Substitutions in an antibody Fv against the phage P4 integrase core-binding domain

The target was the core-binding (CB) domain of the integrase from Enterobacteria phage P4: YTFEAIAREWHASNKRWSEDHRSRVLRYLELYIFPHIGSSDIRQLKTSHLLAPIKKVDASGKHDVAQRLQQRVTAIMRYAV

The starting Fv, with VH and VL each numbered sequentially, was: VH: QVQLVQSGAEVKKPGSSVKVSCKASGGVSSADPISWVRQAPGQGLEWMGWILLNGWYANYAQKFQGRVIITADESSNTAYMELNSLKSEDTAVYYCAKPPEFDEDSPSPTPEGALDIWGQGTMVTVSS VL: DIVLTQTPLSLPVSLGDQASISCRSSQSVVDSNGVNWLHWYLQKPGQSPKLLIYKASNRFSGVPDRFSGSGSGTDFTLKISRVEAEDLGVYFCSQDVRVLVYTFGAGTKLELK

Folding the sequences together gives this model.
Amino acid sequence: YTFEAIAREWHASNKRWSEDHRSRVLRYLELYIFPHIGSSDIRQLKTSHLLAPIKKVDASGKHDVAQRLQQRVTAIMRYAV
Amino acid sequence: QVQLVQSGAEVKKPGSSVKVSCKASGGVSSADPISWVRQAPGQGLEWMGWILLNGWYANYAQKFQGRVIITADESSNTAYMELNSLKSEDTAVYYCAKPPEFDEDSPSPTPEGALDIWGQGTMVTVSS
Amino acid sequence: DIVLTQTPLSLPVSLGDQASISCRSSQSVVDSNGVNWLHWYLQKPGQSPKLLIYKASNRFSGVPDRFSGSGSGTDFTLKISRVEAEDLGVYFCSQDVRVLVYTFGAGTKLELK
């Protein structure tokens, strides 16, 4: 039950987006989220673990990217329930 | 406009190390990835690794794992590539490069992953 | 590693010719969403590579429309409709279907006959 495995399953279940946008959603997770928490057991992740990589992106000035990552991470955690 | 400016050419002996710098300027984010790519004389391009400018995460090509150290100094927006235990086969031009900025909400395909901005290259010559 | 094989390695042309360069990958560079993570570059002597085409077929900003890219999966083509002197140099394909993990083709030298 790694975060990455669940995130990829969640992503595959969502068909509403254009091809390029769907790729971009997953690429941002791969770039900014998975290196930090992707191999973690999703059942053991706390709010502080989820927010850490998002805060790093926000601190870089990429505020819109950080906001979208937070939306995606929240959706993934909801899906995992 | 974003620019990548690299340190100057180096001549090294076998067994030594080299550290090449790559300073980013012109509106760069500390979450921007910087990739290192080398090119031996008359040869193709070879990816070595990448780092986020905030130093948070680096990824290395398997071929260079254990010999290359990629670091970044966020305060100066500078990435570094250090290659250890140099051999004559390491003689190459070393480039840093990054993807362009783009609108995440674009309805058109975006150029993430493509390397738009390249440093001028740093020639490293390894000879006895 | 995903190997990119370019053909031909040398392409002699006359100015005004149409040129066609092939890039074949050892594994698919299309992701699960249908996006081809295949890019084309031109490197002139003594210069850094310059981006021409991203994601197989998208012309980068400032690239003349005589350049076009096509293909999907493992087979890709770059075409130049009318070669100009400024187009001479070495063309590389590249892929990063795994995020920012690059491989490059060996290059195709476009040169005058």

Nothing here was measured: the structures and the binding outcomes alike are computed predictions.

Against the target, the first step, VH Leu52Phe/VL Trp37Tyr, made for a better predicted binder. In CDR-H2, the leucine had touched only target Tyr32, whereas the larger phenylalanine also reached target Leu31. In the VL framework, the tyrosine kept the tryptophan's packing against target Arg27 and added packing and a hydrogen bond to target Ser23. Either substitution could have supplied the gain, and both were carried forward in the template, the best design so far.

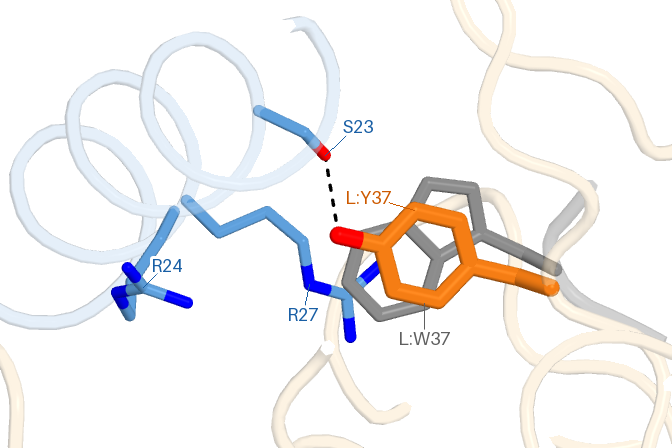
VL Trp37Tyr is shown with the old side chain in gray, the new one in orange, and target Ser23, Arg24 and Arg27 in blue. Each close-up shows one of several predicted models, with close polar atoms joined by dashes; the text follows the consensus of the predictions, so the two can differ.

The second step examined VH Asn54Met/VH Glu101Asp/VH Ser106Ala/VL Asp31Tyr. Predicted binding was enhanced. VH positions 54 and 106 stayed at the fringe of the interface, and the shorter acid at VH 101 kept its salt bridge to target Lys62. The conspicuous change was in CDR-L1, where an aspartate hydrogen-bonded to target Ser23 became a ring lying along the target helix at Ser23, Leu26, Arg27 and Glu30, with a hydrogen bond to Glu30. That made the tyrosine a tempting explanation, but this step did not isolate it. All four substitutions entered the template.

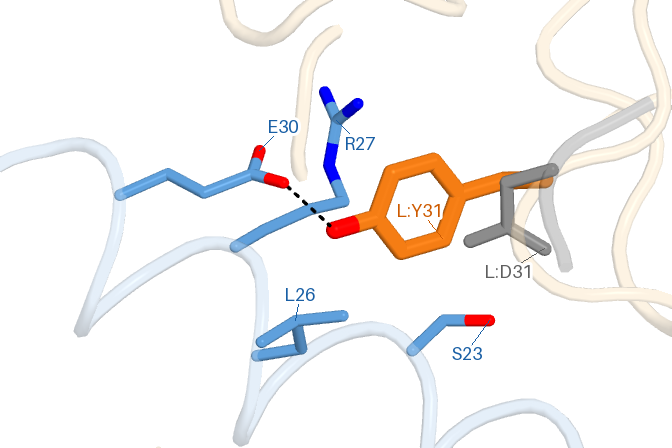
VL Asp31Tyr is shown with target Ser23, Leu26, Arg27 and Glu30.

The VH Gly113Ile/VL Gly34Trp variant was expected to bind less tightly than the template. The CDR-L1 tryptophan gained packing against target Glu19, but the CDR-H3 isoleucine only grazed target Arg27, as the glycine had, and neighbouring VH Glu112 lost its packing and salt bridge with that arginine. One or both loops may have needed the small size or backbone freedom of glycine. Neither substitution was kept.

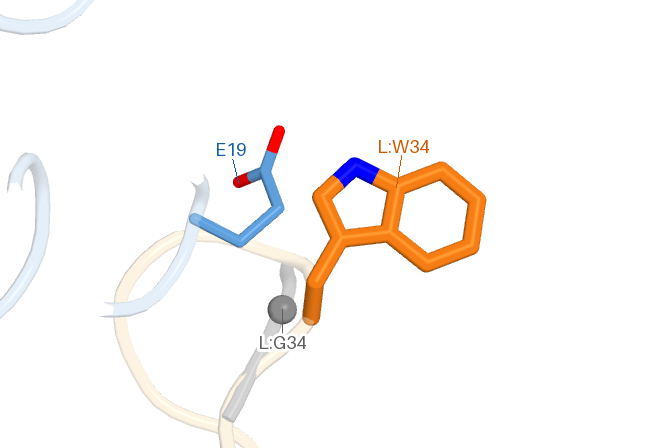
VL Gly34Trp is shown beside target Glu19.

In the fourth step, VH Phe52Leu/VH Thr110Ser/VL Tyr31Met/VL Gly34Tyr made for a worse predicted binder. The leucine gave up target Leu31, and the methionine still lay along the helix but no longer engaged target Glu30. The CDR-H3 serine preserved the threonine's contacts with target Asp20 and Arg24. An aromatic ring at VL 34 again reached target Glu19 without rescuing the variant. The lost contacts at VH 52 and VL 31 were plausible causes, and the template stood.

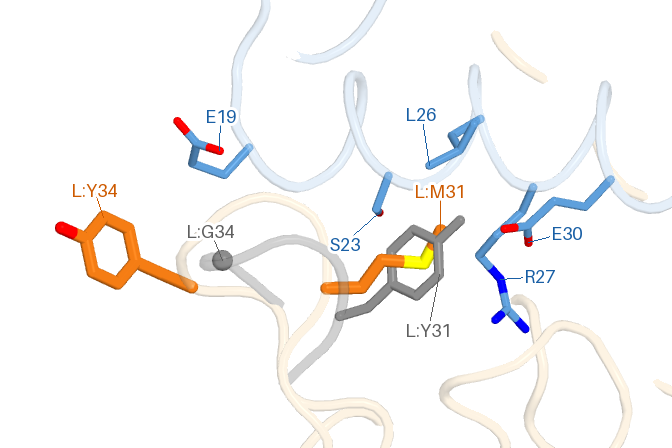
VL Tyr31Met/VL Gly34Tyr is shown with target Glu19, Ser23, Leu26, Arg27 and Glu30.

The fifth step examined the reversion VL Tyr31Asp alone. Modelled binding was essentially unaffected. The ring's packing and its hydrogen bond to target Glu30 disappeared, but the aspartate bonded to target Ser23 and nearby VL Asn33 bonded to target Arg22. These polar contacts may have compensated, so the tyrosine alone did not seem to account for the gain in the second step. The template retained VL Tyr31.

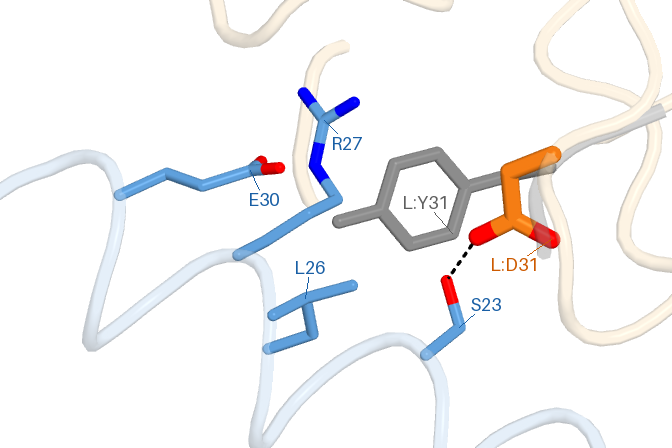
VL Tyr31Asp is shown with target Ser23, Leu26, Arg27 and Glu30.

The VH Tyr57Trp/VH Ser108Gln/VL Ser32Leu/VL Tyr37Asp variant was predicted to bind far less tightly than the template. It could not be placed reliably on the target, so only the old contacts offered clues. VH Tyr57 in CDR-H2 had hydrogen-bonded to the backbone of target Leu31 and rested against target Pro35 and His36. VH Ser108 had bonded to target Asp20 and Arg24, while VL Ser32 had been peripheral. VL Tyr37 had covered target Ser23 and Arg27, with its hydrogen bond in this template going to the arginine. Several patches were thus disturbed at once, and the variant was dropped.

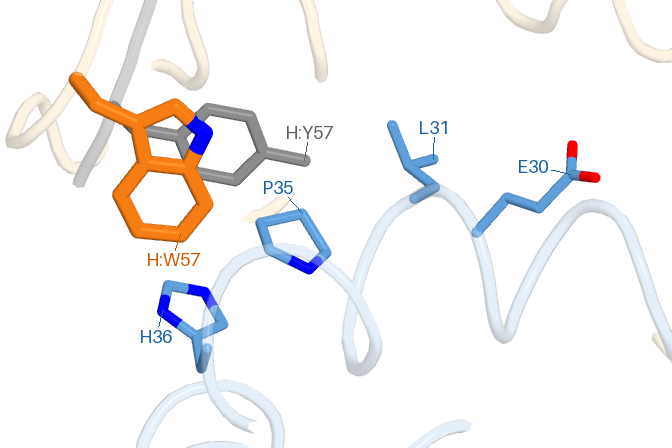
VH Tyr57Trp is shown with target Glu30, Leu31, Pro35 and His36, with the variant laid onto the template's pose.

The seventh step, VH Phe52Trp/VH Gly113Arg, made for a far worse predicted binder. Again no trustworthy binding mode emerged. Tryptophan may have been too bulky where phenylalanine had fitted against target Leu31 and Tyr32, and the arginine would have put both bulk and positive charge near target Arg27. The two effects could not be separated, and the template was unchanged.

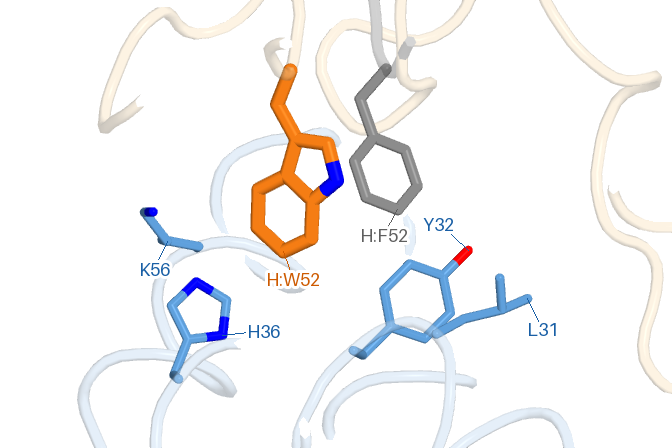
VH Phe52Trp is shown with target Leu31, Tyr32, His36 and Lys56.

The eighth step examined VH Ser29Lys, in CDR-H1. Computed binding was enhanced by it. The serine had hydrogen-bonded to the backbone and side chain of target Ser60 and touched target Lys62. The lysine lay against Gly61 and Lys62 in the target loop, while adjacent VH Ser30 now packed against target Ser60 and formed a backbone-to-backbone hydrogen bond with it. A lysine next to a lysine offers no charge attraction, so the benefit more likely came from the way the loops settled together. It came despite losses that included the salt bridge from VH Asp101 to target Lys62. VH Lys29 joined the template.

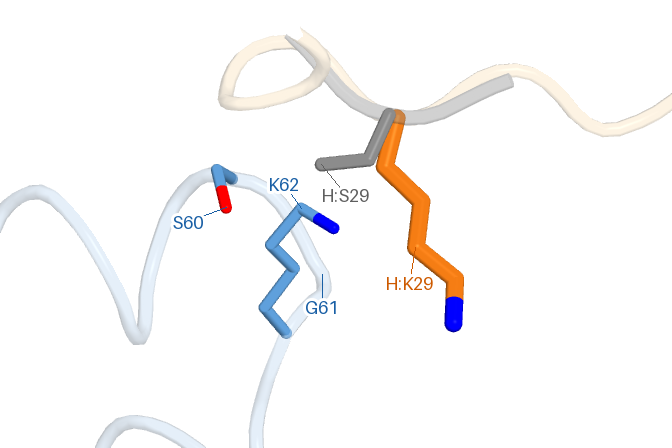
VH Ser29Lys is shown with target Ser60, Gly61 and Lys62.

The VH Tyr57Trp/VH Pro109Gly variant was expected to bind far less tightly than the new template. Tryptophan still met target Pro35 but lost target His36 and the hydrogen bond to the backbone of target Leu31, presumably for want of the tyrosine hydroxyl. In CDR-H3, glycine gave up most of the proline's contact with target Asp20, and VH Glu104 lost its salt bridge to target Arg24 and its hydrogen bond to target Tyr28. Either substitution could have contributed, and neither was kept.

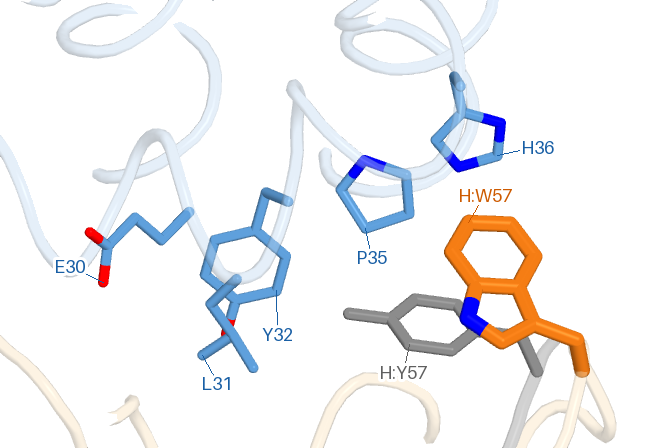
VH Tyr57Trp is shown with target Glu30, Leu31, Tyr32, Pro35 and His36.

In the tenth step, VH Ser30Asn made for a worse predicted binder. The asparagine still touched target Ser60, but the main-chain hydrogen bond was gone, suggesting that the smaller serine allowed the backbones to pair. Farther away, VH Glu104 again lost contacts with target Arg24 and Tyr28. The serine stayed.

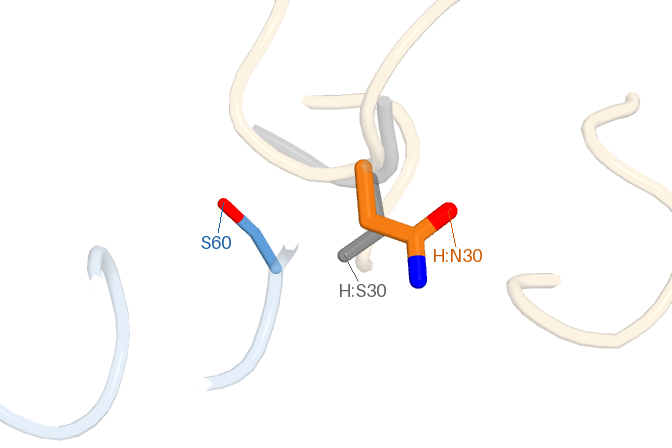
VH Ser30Asn is shown beside target Ser60.

The eleventh step examined the reversion VL Tyr37Trp. Predicted binding was diminished by it. Tryptophan kept the packing against target Arg27 but neither hydrogen-bonded to it nor covered target Ser23, and VH Glu104 lost contacts here too. This isolated one half of the first step and supported the tyrosine in its own right, probably because it offered a well-placed hydroxyl as well as a ring. It remained in the template.

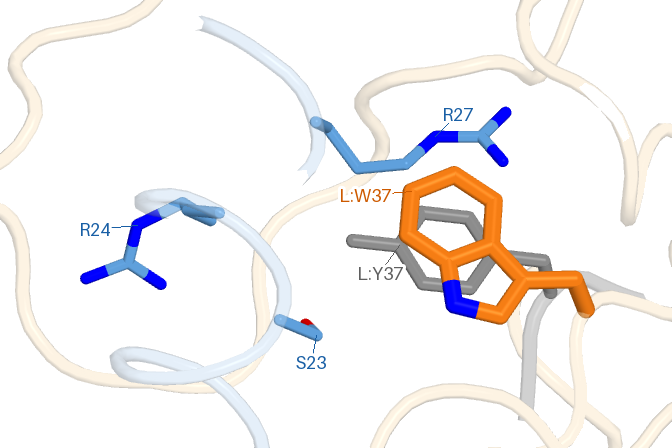
VL Tyr37Trp is shown with target Ser23, Arg24 and Arg27.

The VL Tyr31Asp variant, now made with VH Lys29 present, was predicted to bind less tightly than the template. The local exchange matched that of the fifth step, with packing along the helix and the bond to target Glu30 traded for a bond to target Ser23. This time, however, VH Ser30 also lost its backbone bond to target Ser60, and VH Thr110 lost a hydrogen bond to target Asp20. The tyrosine's value apparently depended on the rest of the interface, since the local contacts did not explain the different outcomes. It was retained.

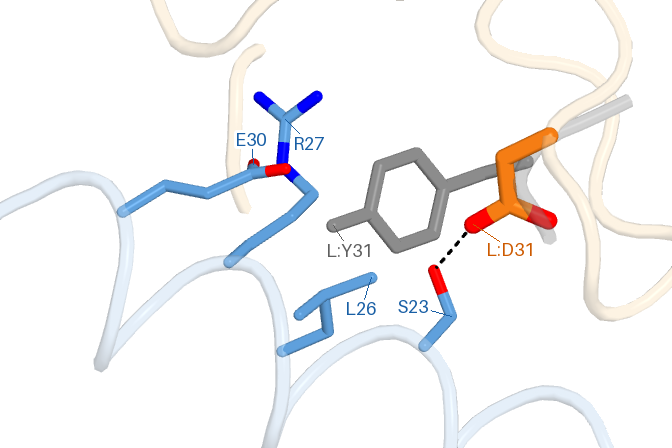
VL Tyr31Asp is shown against target Ser23, Leu26, Arg27 and Glu30.

The thirteenth step, VH Ser30Ile/VH Tyr57Leu/VH Glu112Lys/VL Leu100Pro, made for a far worse predicted binder. The complex could not be modelled with confidence. The lysine reversed a charge that had paired with target Arg27, and the leucine could not reproduce the tyrosine's bond to the backbone of target Leu31. The isoleucine put a branched side chain where serine had met target Ser60, and the proline replaced a CDR-L3 leucine that had rested on target Leu31. Any of these could have been damaging, and none was carried forward.

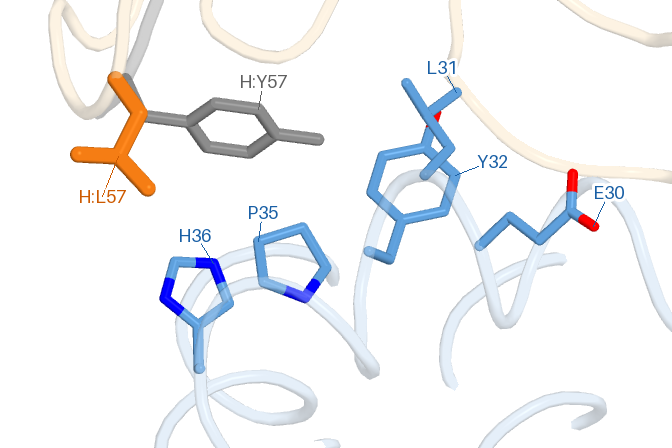
VH Tyr57Leu is shown with target Glu30, Leu31, Tyr32, Pro35 and His36, with the variant superimposed on the template's pose.

The fourteenth step examined VH Pro109Glu. Modelled binding was diminished. The glutamate still contacted target Asp20, as the proline had, but now placed one carboxylate beside another, and VH Glu104 lost its salt bridge to target Arg24. Charge repulsion, a less constrained CDR-H3, or both could have been responsible. The proline was kept.

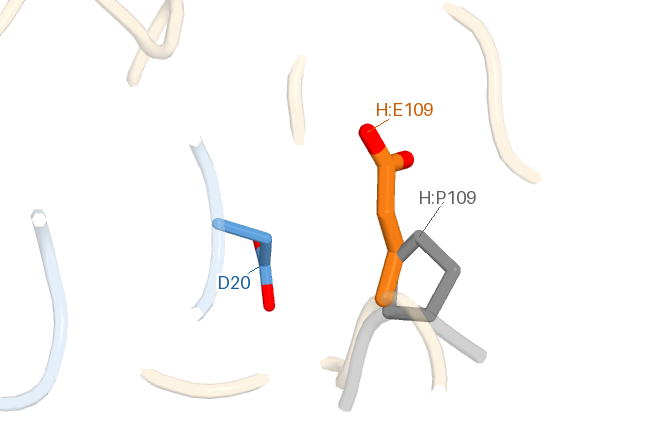
VH Pro109Glu is shown beside target Asp20.

The VH Pro109Gly/VL Tyr31Asp variant was expected to bind less tightly than the template. Glycine scarcely reached target Asp20, and aspartate again replaced the ring's broad contact with a hydrogen bond to target Ser23. Because VL Tyr31Asp alone had already hurt this template, the glycine's share was uncertain. The decline was milder than when the glycine accompanied VH Tyr57Trp, which hinted that the tryptophan had contributed to the large loss in the ninth step. The template stood.

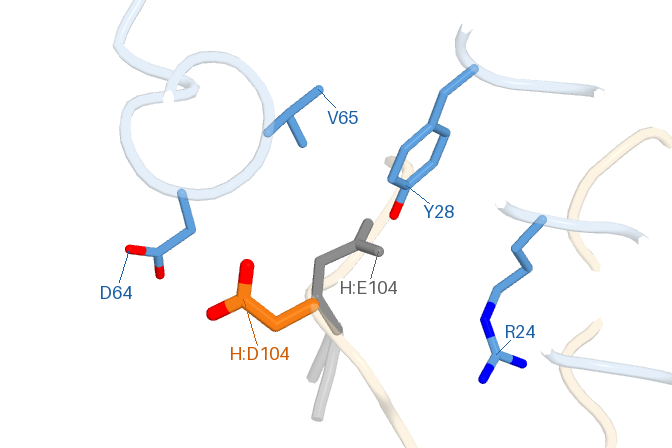
VH Glu104Asp is shown with target Arg24, Tyr28, Asp64 and Val65.



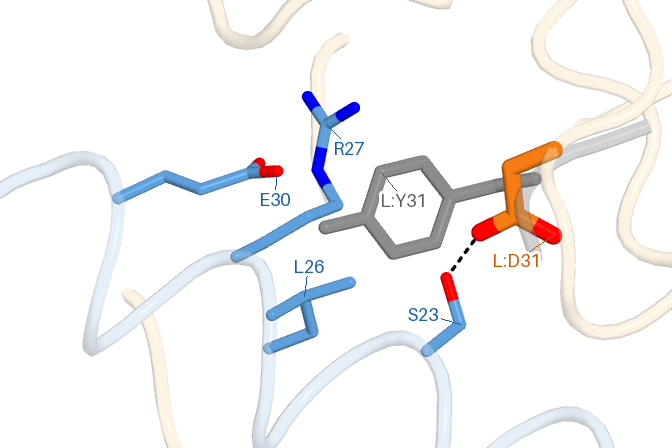
VL Tyr31Asp is shown alongside target Ser23, Leu26, Arg27 and Glu30.

Immediately before that variant, the fifteenth step, VH Tyr57Lys/VH Glu104Asp/VL Asp96Glu/VL Leu100Pro, had made for a far worse predicted binder than the same template. It gave no reliable complex and was not kept. Both acid substitutions preserved charge but altered reach, where VH Glu104 had engaged target Arg24, Tyr28 and Val65 and VL Asp96 had formed a salt bridge with target Arg27. Their effect could not be separated from the removal of VH Tyr57 and VL Leu100, both partners of target Leu31.

The best design overall came from the eighth step and was predicted to bind far better than the starting Fv. It carried VH Ser29Lys/Leu52Phe/Asn54Met/Glu101Asp/Ser106Ala and VL Asp31Tyr/Trp37Tyr.

Its sequence was: VH: QVQLVQSGAEVKKPGSSVKVSCKASGGVKSADPISWVRQAPGQGLEWMGWIFLMGWYANYAQKFQGRVIITADESSNTAYMELNSLKSEDTAVYYCAKPPDFDEDAPSPTPEGALDIWGQGTMVTVSS VL: DIVLTQTPLSLPVSLGDQASISCRSSQSVVYSNGVNYLHWYLQKPGQSPKLLIYKASNRFSGVPDRFSGSGSGTDFTLKISRVEAEDLGVYFCSQDVRVLVYTFGAGTKLELK

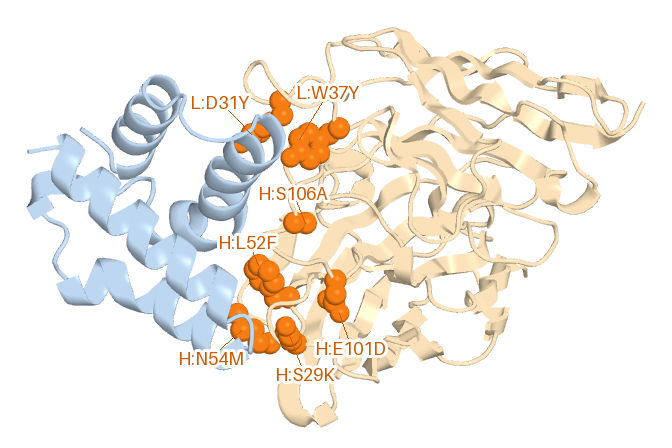
The whole final complex is shown with the target in pale blue, the binder in pale orange, and the side chains that differ from the start as orange spheres.

The predictions favored tyrosines along the target helix from Ser23 to Glu30, where a ring could pack and a hydroxyl could hydrogen-bond. Tyrosine was preferred to tryptophan at VL 37, and to aspartate at VL 31 once VH Lys29 was present. Around target Leu31, Tyr32, Pro35 and His36, they favored VH Phe52 and VH Tyr57. Every variant replacing VH Tyr57 fared far worse, although neither position was changed alone. At the target loop around Ser60 to Lys62, single substitutions supported lysine at VH 29 and the small serine at VH 30.

The favored interface also met target Arg24, Arg27, Lys62 and Arg68 with acids, namely VH Asp32, Glu104, Asp105 and Glu112 and VL Asp96, though none was tested singly, and it kept the neutral VH Pro109 against target Asp20. The predictions argued against an acid at VH 109 and, on the weaker evidence of combined substitutions, against bulk in place of VH Gly113 or VL Gly34, positive charge near target Arg27, and proline at VL 100.